# Mutations in a nanobody against Bacteroidota ClpS

A tryptophan on a helix is the landmark of this site on ClpS, the ATP-dependent Clp protease adaptor protein from Bacteroidota. Nothing here is measured in a laboratory: both the structures and the effect of each mutation are computed.

Target sequence: MAFEYQTDTKTLVLEELTSLKSIVLYNDDVNTFDWVIESLMQVCGHTAEQAEQCAWITHLKGKCEVKNGTYEELEPMCTELLNRGLSAEIH

Starting nanobody (VHH): EVQLVESGGGLVQPGRSLTLSCAASGSSSDPNTMGWYRQAPGKQRELVAAINGGRTYYADSVKGRFTISRDNAKNSIYLQMNSLRPEDTALYYCARSELFNADVAYWGQGTQVTVSS

Structure prediction before any mutation:
């Protein structure tokens, strides 16, 4: 899909509905490494290897993109991560 | 409170090996990450390797040459450094982070590694 800078409100709304977003996970001082890995596997569908890699990046670098998708796909996942006590946002 | 004491640094020729040790003392039962950071003169301190519950992580510059390990009975971690290069010259620090916190809670005093022909 070719992305083009536009000011048309209708076009911007259509691009928002179809554009890819990311869930970003942030580190925190209350959760364990194990809980983060389990949550990424159960909520975001990570394999154990993917979850471990993302957990390391988040733990060491402060944040990591853990899932890409449309807002519609990501919103329930991000909400569940927040309900589990993790720090996550959609970008 | 946790105290970290490193040992095993020294002067070695390129291509040789060293093993660093870090003993932790004091009381903490929280799940934790321990690891090694290094700081060369004039440079920022950088992560070398980390270990949490048997899981390991390595900086790209040391993958395949360095191995981190942990002995829970001795409350110690180790860094096996093989195929040492002059750019590995640095003050090496043991570090410990609690839980999923990126901030290091405890630092050792450092042990010098010098790789020179």
């Amino acid at each position: 899909m070719a992305f083009e800078y536009q000011t048309d409100t209708k076009t911007l709304v259509l691009e928002e509905l179809t554009s890819l977003k990311s869930i970003v996970l942030y580190n925190d001082d209350v959760n364990t490494f194990d809980w983060v890995i389990e949550s990424l596997m159960q909520v975001c569908g990570h394999t154990a290897e993917q979850a471990e890699q993302c957990a390391w990046i988040t733990h060491l670098k402060g944040k990591c993109e853990v899932k890409n998708g449309t807002y519609e796909e990501l919103e329930p996942m991000c909400t569940e991560l927040l309900n589990r006590g993790l720090s996550a946002e959609i970008h | 409170e946790v105290q970290l004491v490193e040992s095993g640094g020294g002067l070695v020729q390129p291509g040789r090996s060293l093993t660093l040790s870090c003993a932790a003392s004091g009381s903490s039962s929280d799940p934790n990450t321990m690891g090694w950071y290094r700081q060369a003169p004039g440079k920022q301190r950088e992560l070398v390797a980390a270990i949490n519950g048997g899981r390991t992580y390595y900086a790209d510059s040391v993958k395949g040459r360095f191995t981190i390990s942990r002995d829970n009975a001795k409350n110690s971690i180790y860094l096996q450094m093989n195929s040492l290069r002059p750019e590995d010259t640095a003050l090496y620090y043991c570090a410990r982070s609690e839980l999923f916190n990126a901030d290091v809670a405890y630092w050792g005093q450092g042990t010098q590694v010098t790789v020179s022909s």

Numbering runs sequentially along each chain, without an antibody scheme. The tryptophan, target W56, is initially covered by binder T33 from CDR1 and by A50, N52, R55 and Y57 from CDR2. Next to it, binder F100 from CDR3 sits in a pocket lined by target N27, F33, V36, A55, T58 and H59. Each mutant is compared with its parent, the best design up to that point.

## N52E and Y57I

Together, N52E and Y57I render the binder more potent in the prediction, and this mutant becomes the parent. Both CDR2 positions keep their partners: binder E52 lies against target F33 and W56, and I57 against target W56 and L60. The glutamate also brings a negative charge near target D34, so the contacts do not explain the gain.

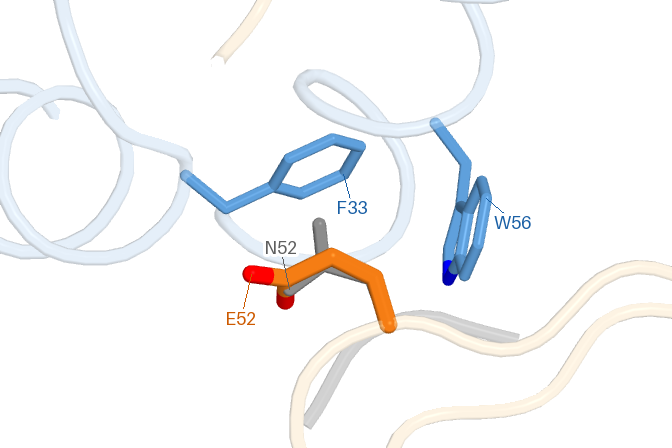
N52E, with the old side chain in gray, the new one in orange, and target F33 and W56 in blue. Here and below, any dashes link polar atoms that lie close in one sampled model; the description keeps to bonds found in a majority of the models.

## F100Y

If the binder undergoes F100Y, its complex is predicted to form far less readily. The tyrosine keeps the pocket contacts of phenylalanine and adds a hydrogen bond to target T58. That bond may not repay the cost of burying a hydroxyl in a snug space. F100 stays.

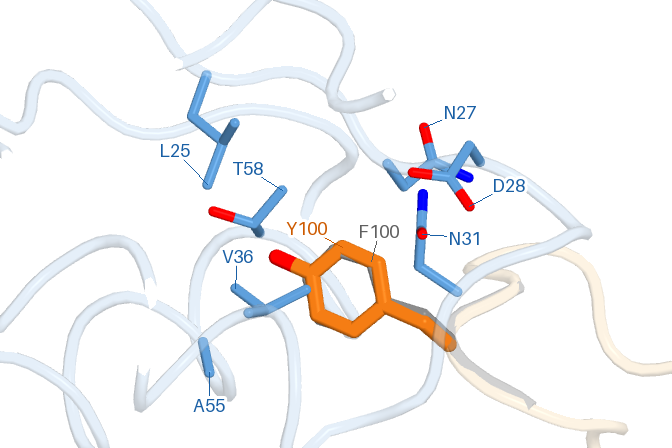
F100Y among target L25, N27, V36, A55 and T58.

## R55V

Following R55V, the modelled complex is far less stable, and the mutant cannot be placed reliably. In CDR2, the arginine forms a salt bridge with target D34 and lies along target I37, E52 and W56. Valine has neither the charge nor the reach, which probably accounts for the loss. R55 is kept.

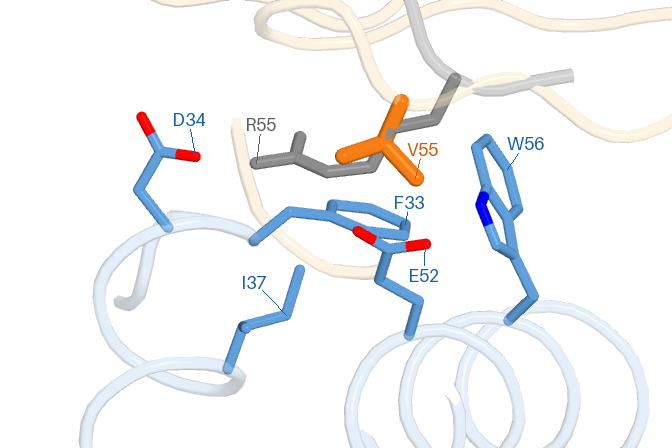
R55V beside target F33, D34, I37, E52 and W56.

## E52M

Computed against the parent, E52M is strongly negative for binding and is dropped. Methionine removes the like charge near target D34 and might seem to suit the rings of target F33 and W56, yet no dependable binding mode emerges. This CDR2 position may need a polar side chain.

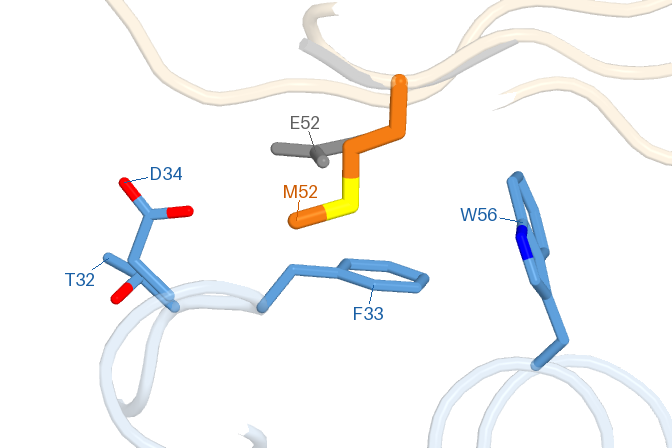
E52M laid onto the parent's pose, near target T32, F33, D34 and W56.

## P31Q and N101E

P31Q with N101E leaves the binder far less potent by prediction, with its placement uncertain. In the parent, P31 of CDR1 only grazes target T32, while N101 of CDR3 rests on target D29 and bonds through its backbone to target D28 and H59. A glutamate could be repelled by those aspartates, but the mutations are not separated. Neither is kept.

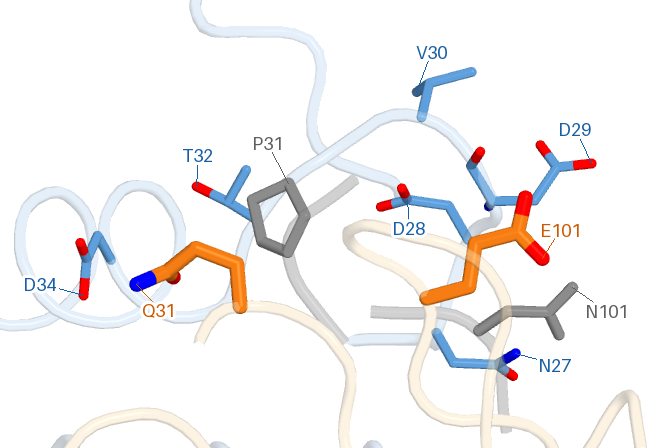
P31Q and N101E laid onto the parent's pose, near target D28, D29, T32 and D34.

## F100V

With F100V, the complex is expected to form far less readily, and no trustworthy pose is found. A short, branched valine presumably cannot fill the space that the ring occupies among target F33, V36, A55 and H59. Hydrophobicity alone seems insufficient, and the parent stands.

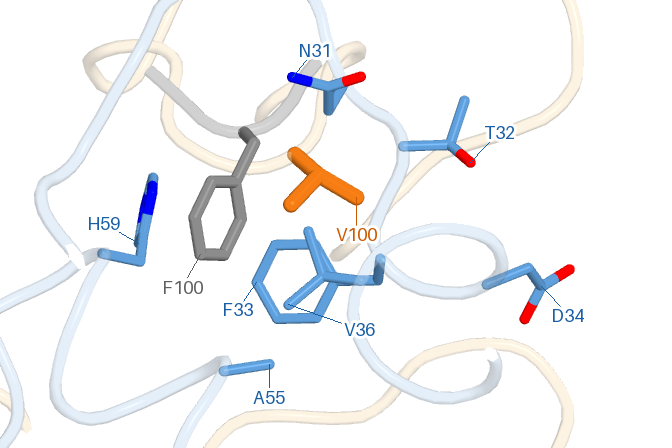
F100V with target N31, F33, V36, A55 and H59.

## A102G

Following A102G, the predicted complex is more stable, and the mutation is carried forward. This CDR3 position gives up the alanine's contact with target N27 and gains backbone hydrogen bonds to target H59. Binder S97 now bonds to that histidine too, while F100 and N101 stop doing so. Binder F100 also reaches target L25, and L99 meets target D29. Losing the methyl group plausibly lets the loop settle more closely.

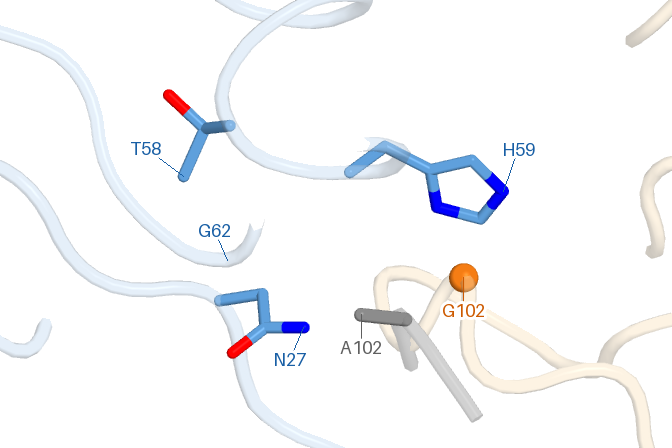
A102G beside target N27, T58, H59 and G62.

## T33R and F100G

The computed effect of T33R with F100G is strongly negative for binding, leaving no credible pose. Glycine removes the ring from the pocket, and arginine replaces a small CDR1 threonine that touches target W56 and hydrogen-bonds to target H59. Either could be damaging, and both are discarded.

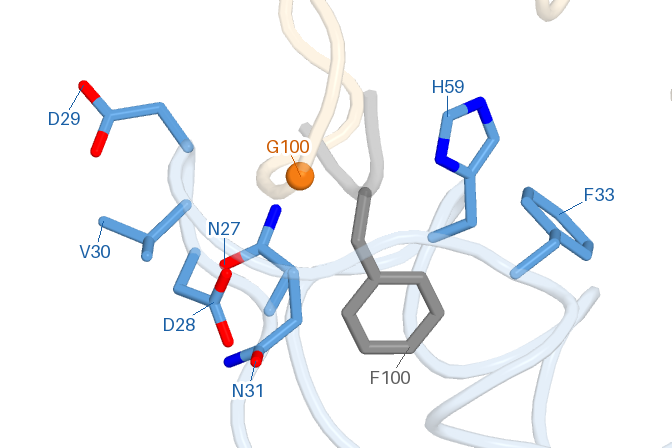
F100G laid onto the parent's pose, with target N27, D28, N31, F33 and H59.

## G102P

G102P makes the binder far less potent in the model, so glycine stays. Proline only brushes target N27 and H59, and the glycine's backbone bonds to the histidine disappear. Binder L99 also loses target D29 and V30. Proline's rigid ring and missing amide hydrogen probably prevent the loop from sitting as before.

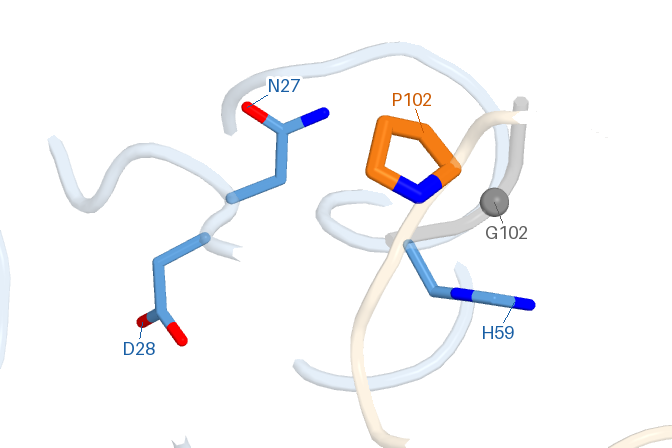
G102P near target N27, D28 and H59.

## G102I

If the binder takes G102I, the complex is predicted to form less readily, and the parent is unchanged. Isoleucine touches target N27, H59, L60 and K61, but the hydrogen bonds to target H59 shift from binder positions 97 and 102 back to 100 and 101. The added packing apparently counts for less than the backbone fit that glycine allows.

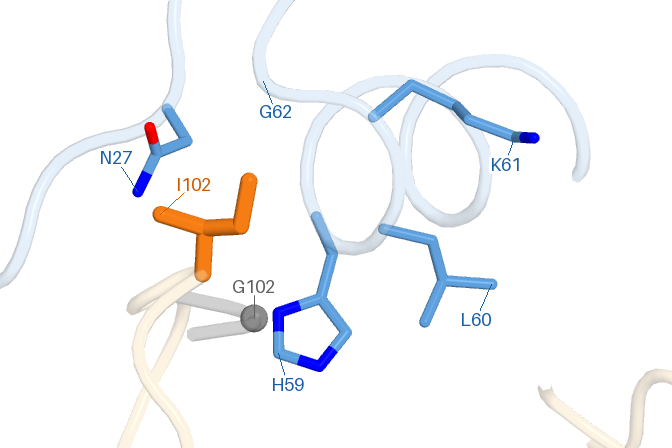
G102I against target N27, H59, L60, K61 and G62.

## E52N

After E52N, which restores the starting residue, the modelled complex is more stable, and this mutant becomes the parent. Asparagine keeps the contacts with target F33 and W56 without putting a negative charge near target D34, a likely reason for the gain. Among other shifts, binder R55 moves from target W56 to F33. In hindsight, Y57I probably drove the improvement it shared with N52E.

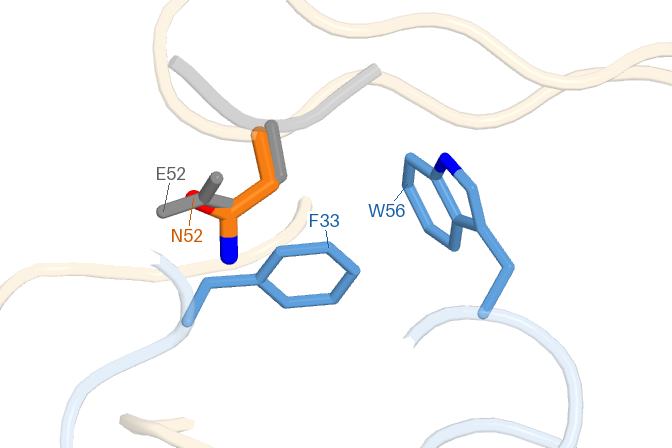
E52N beside target F33 and W56.

## I51K

Computed against the parent, I51K is roughly flat for binding and is not adopted. Isoleucine and lysine alike make only glancing contact with target W56, so this CDR2 side chain seems to contribute little to the interface.

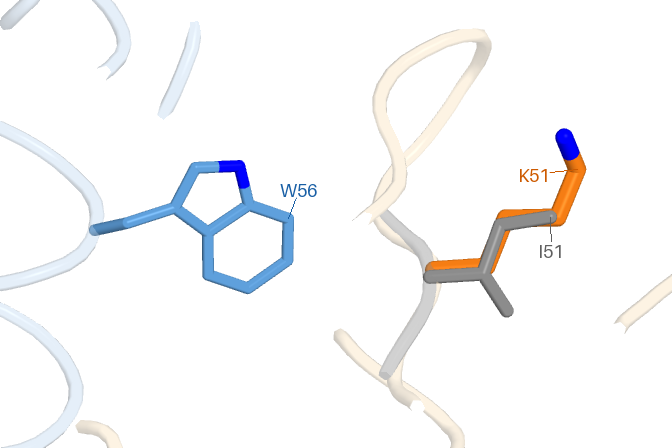
I51K near target W56.

## N52I and N101D

N52I with N101D is predicted to render the binder far less potent, with no well-defined pose. Isoleucine removes the polar group beside target F33 and W56, while aspartate adds an acid beside target D28 and D29. Each resembles a change in an earlier unfavorable mutant, but neither can be singled out. Both asparagines remain.

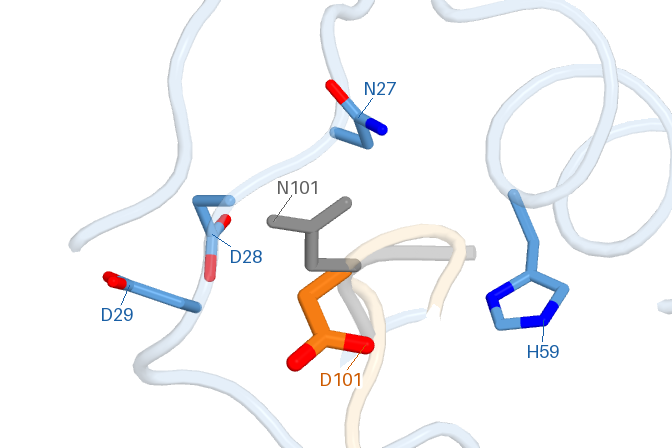
N101D with target N27, D28, D29 and H59.

## L99H and F100W

If CDR3 undergoes L99H and F100W, the complex is expected to form far less readily, and the pair is rejected. Histidine keeps the leucine's contact with target D29 but loses target V30 and N31. Tryptophan reaches target L25 and Y26 and bonds to the backbone of target A55, while binder P31 leaves target T32. Crowding in the pocket, lost leucine packing, or both may be responsible.

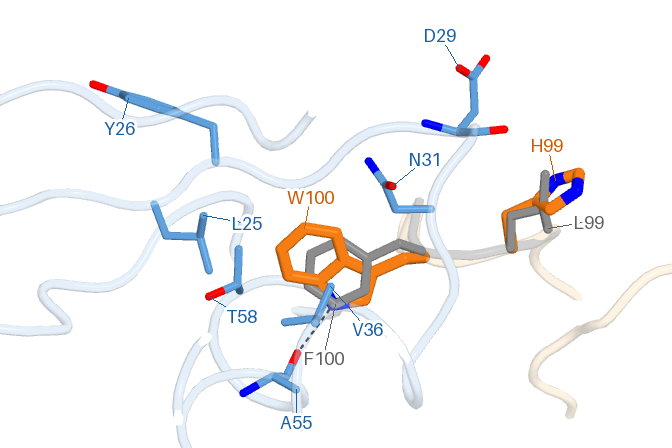
L99H and F100W among target L25, Y26, D29, N31 and A55.

## F100Y with N52 and G102 in place

Following F100Y in this newer parent, the predicted complex is again far less stable. Tyrosine now hydrogen-bonds to the backbone of target A55 and H59 and keeps most of the ring's packing. Different partners bring the same result, suggesting that the hydroxyl itself suits the pocket poorly. F100 is retained.

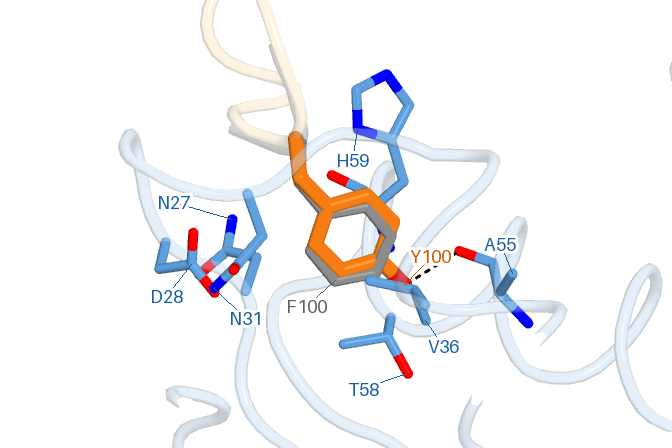
F100Y among target N27, D28, N31, A55, T58 and H59.

## F100M

F100M computes as strongly negative for binding, and the mutant has no reliable orientation on the target. Methionine is hydrophobic but flexible, and probably cannot reproduce the flat face that phenylalanine presents among target F33, V36 and H59. The parent stands.

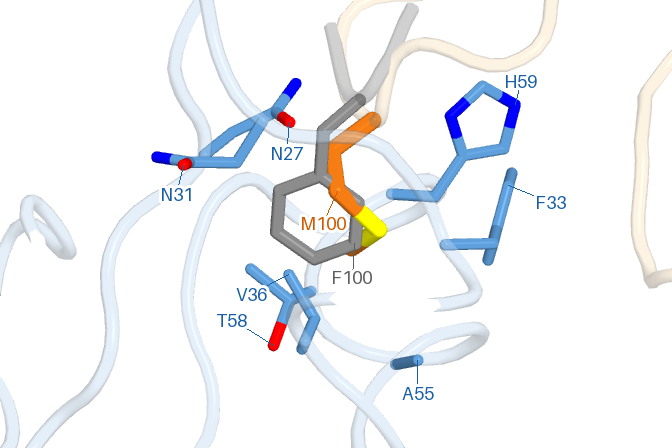
F100M with target F33, V36, A55, T58 and H59.

## S97M

S97M lowers the binder's predicted potency and is set aside. The CDR3 serine scarcely reaches target H59 in this parent. Methionine presses against that histidine, and binder G102 loses a backbone hydrogen bond to it. The extra bulk may disturb a more useful polar contact.

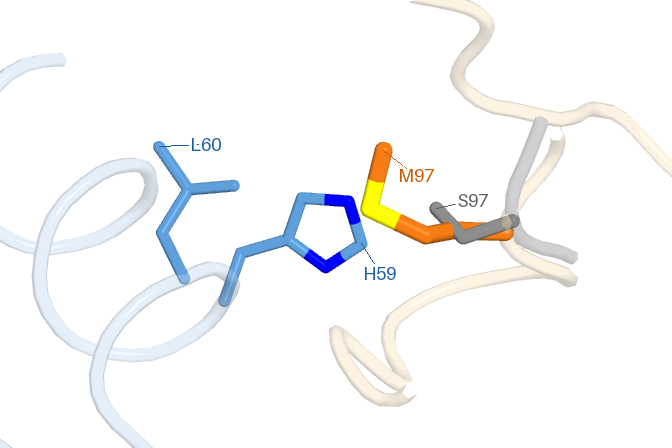
S97M beside target H59 and L60.

## P31D and I57L

With P31D and I57L, the complex is predicted to form more readily, and both pass into the parent. Binder D31 keeps the contact with target T32, although it sits near the like charge of target D34. Binder L57 stays on target W56 but leaves L60. These local changes do not explain the gain. A new backbone hydrogen bond between binder F100 and target D28 may help, but neither mutation can take the credit alone.

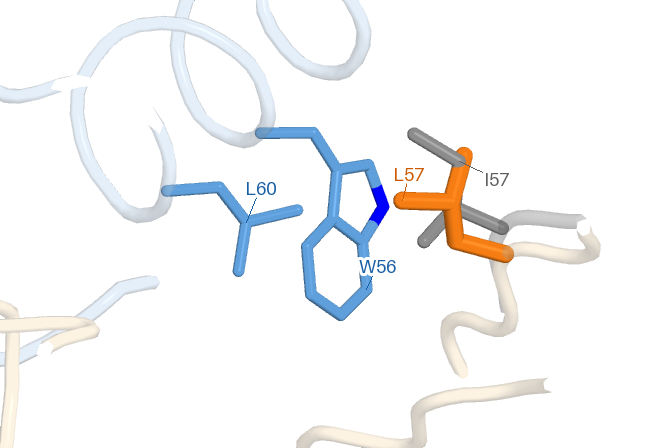
I57L beside target W56 and L60.

## G102Q

Following G102Q, the modelled complex is far less stable, so glycine is kept. Glutamine hydrogen-bonds to target N27 and the L60 backbone and extends over target K61 and G62. However, binder positions 100 and 102 both lose their backbone bonds to target H59. As with isoleucine, new side-chain contacts appear to be a poor trade for backbone fit.

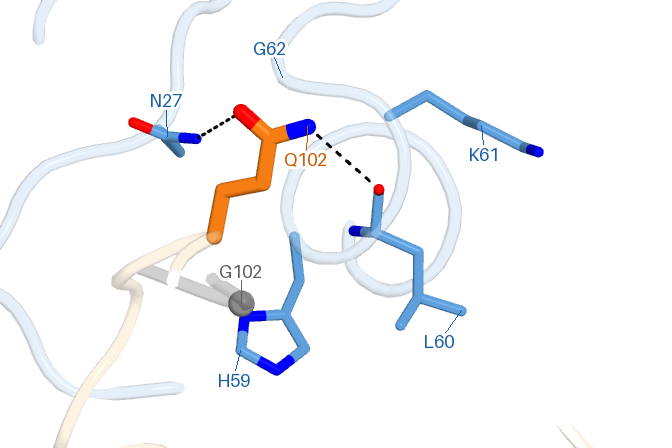
G102Q against target N27, H59, L60, K61 and G62.

## P31D, Y57L and A102G together

The best design overall differs from the start by P31D, Y57L and A102G. It is predicted to bind far better, with a confidently modelled interface.

Final sequence: EVQLVESGGGLVQPGRSLTLSCAASGSSSDDNTMGWYRQAPGKQRELVAAINGGRTLYADSVKGRFTISRDNAKNSIYLQMNSLRPEDTALYYCARSELFNGDVAYWGQGTQVTVSS

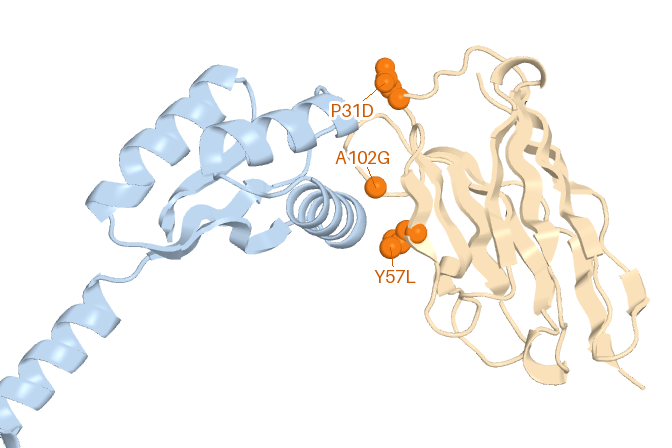
The final complex, with the target in pale blue, the binder in pale orange, and side chains that differ from the start as orange spheres.

The predictions favor phenylalanine at binder position 100, with its ring in the pocket and its backbone bonded to target D28, N31 and H59. Every mutant that replaces it fares far worse. The neighboring binder residues hold the rim: L99 lies on target D29 and V30, N101 pairs with the backbone of target D28, and G102 bonds to target H59. Glycine outperforms every side chain tried at 102, and serine is preferred to methionine at 97.

Around target W56, the predictions favor a neutral, polar asparagine at binder position 52 and an arginine at 55 that reaches target D34. Binder T33 and A50 also cover the tryptophan, though neither is tested alone. An aliphatic residue at 57 and aspartate at 31 are supported only by paired mutations. The computed results argue against shortening R55, placing hydrophobic residues at 52 and, less certainly, placing acids at 101. They also warn against gaining side-chain contacts at the expense of the CDR3 backbone's hold on target H59.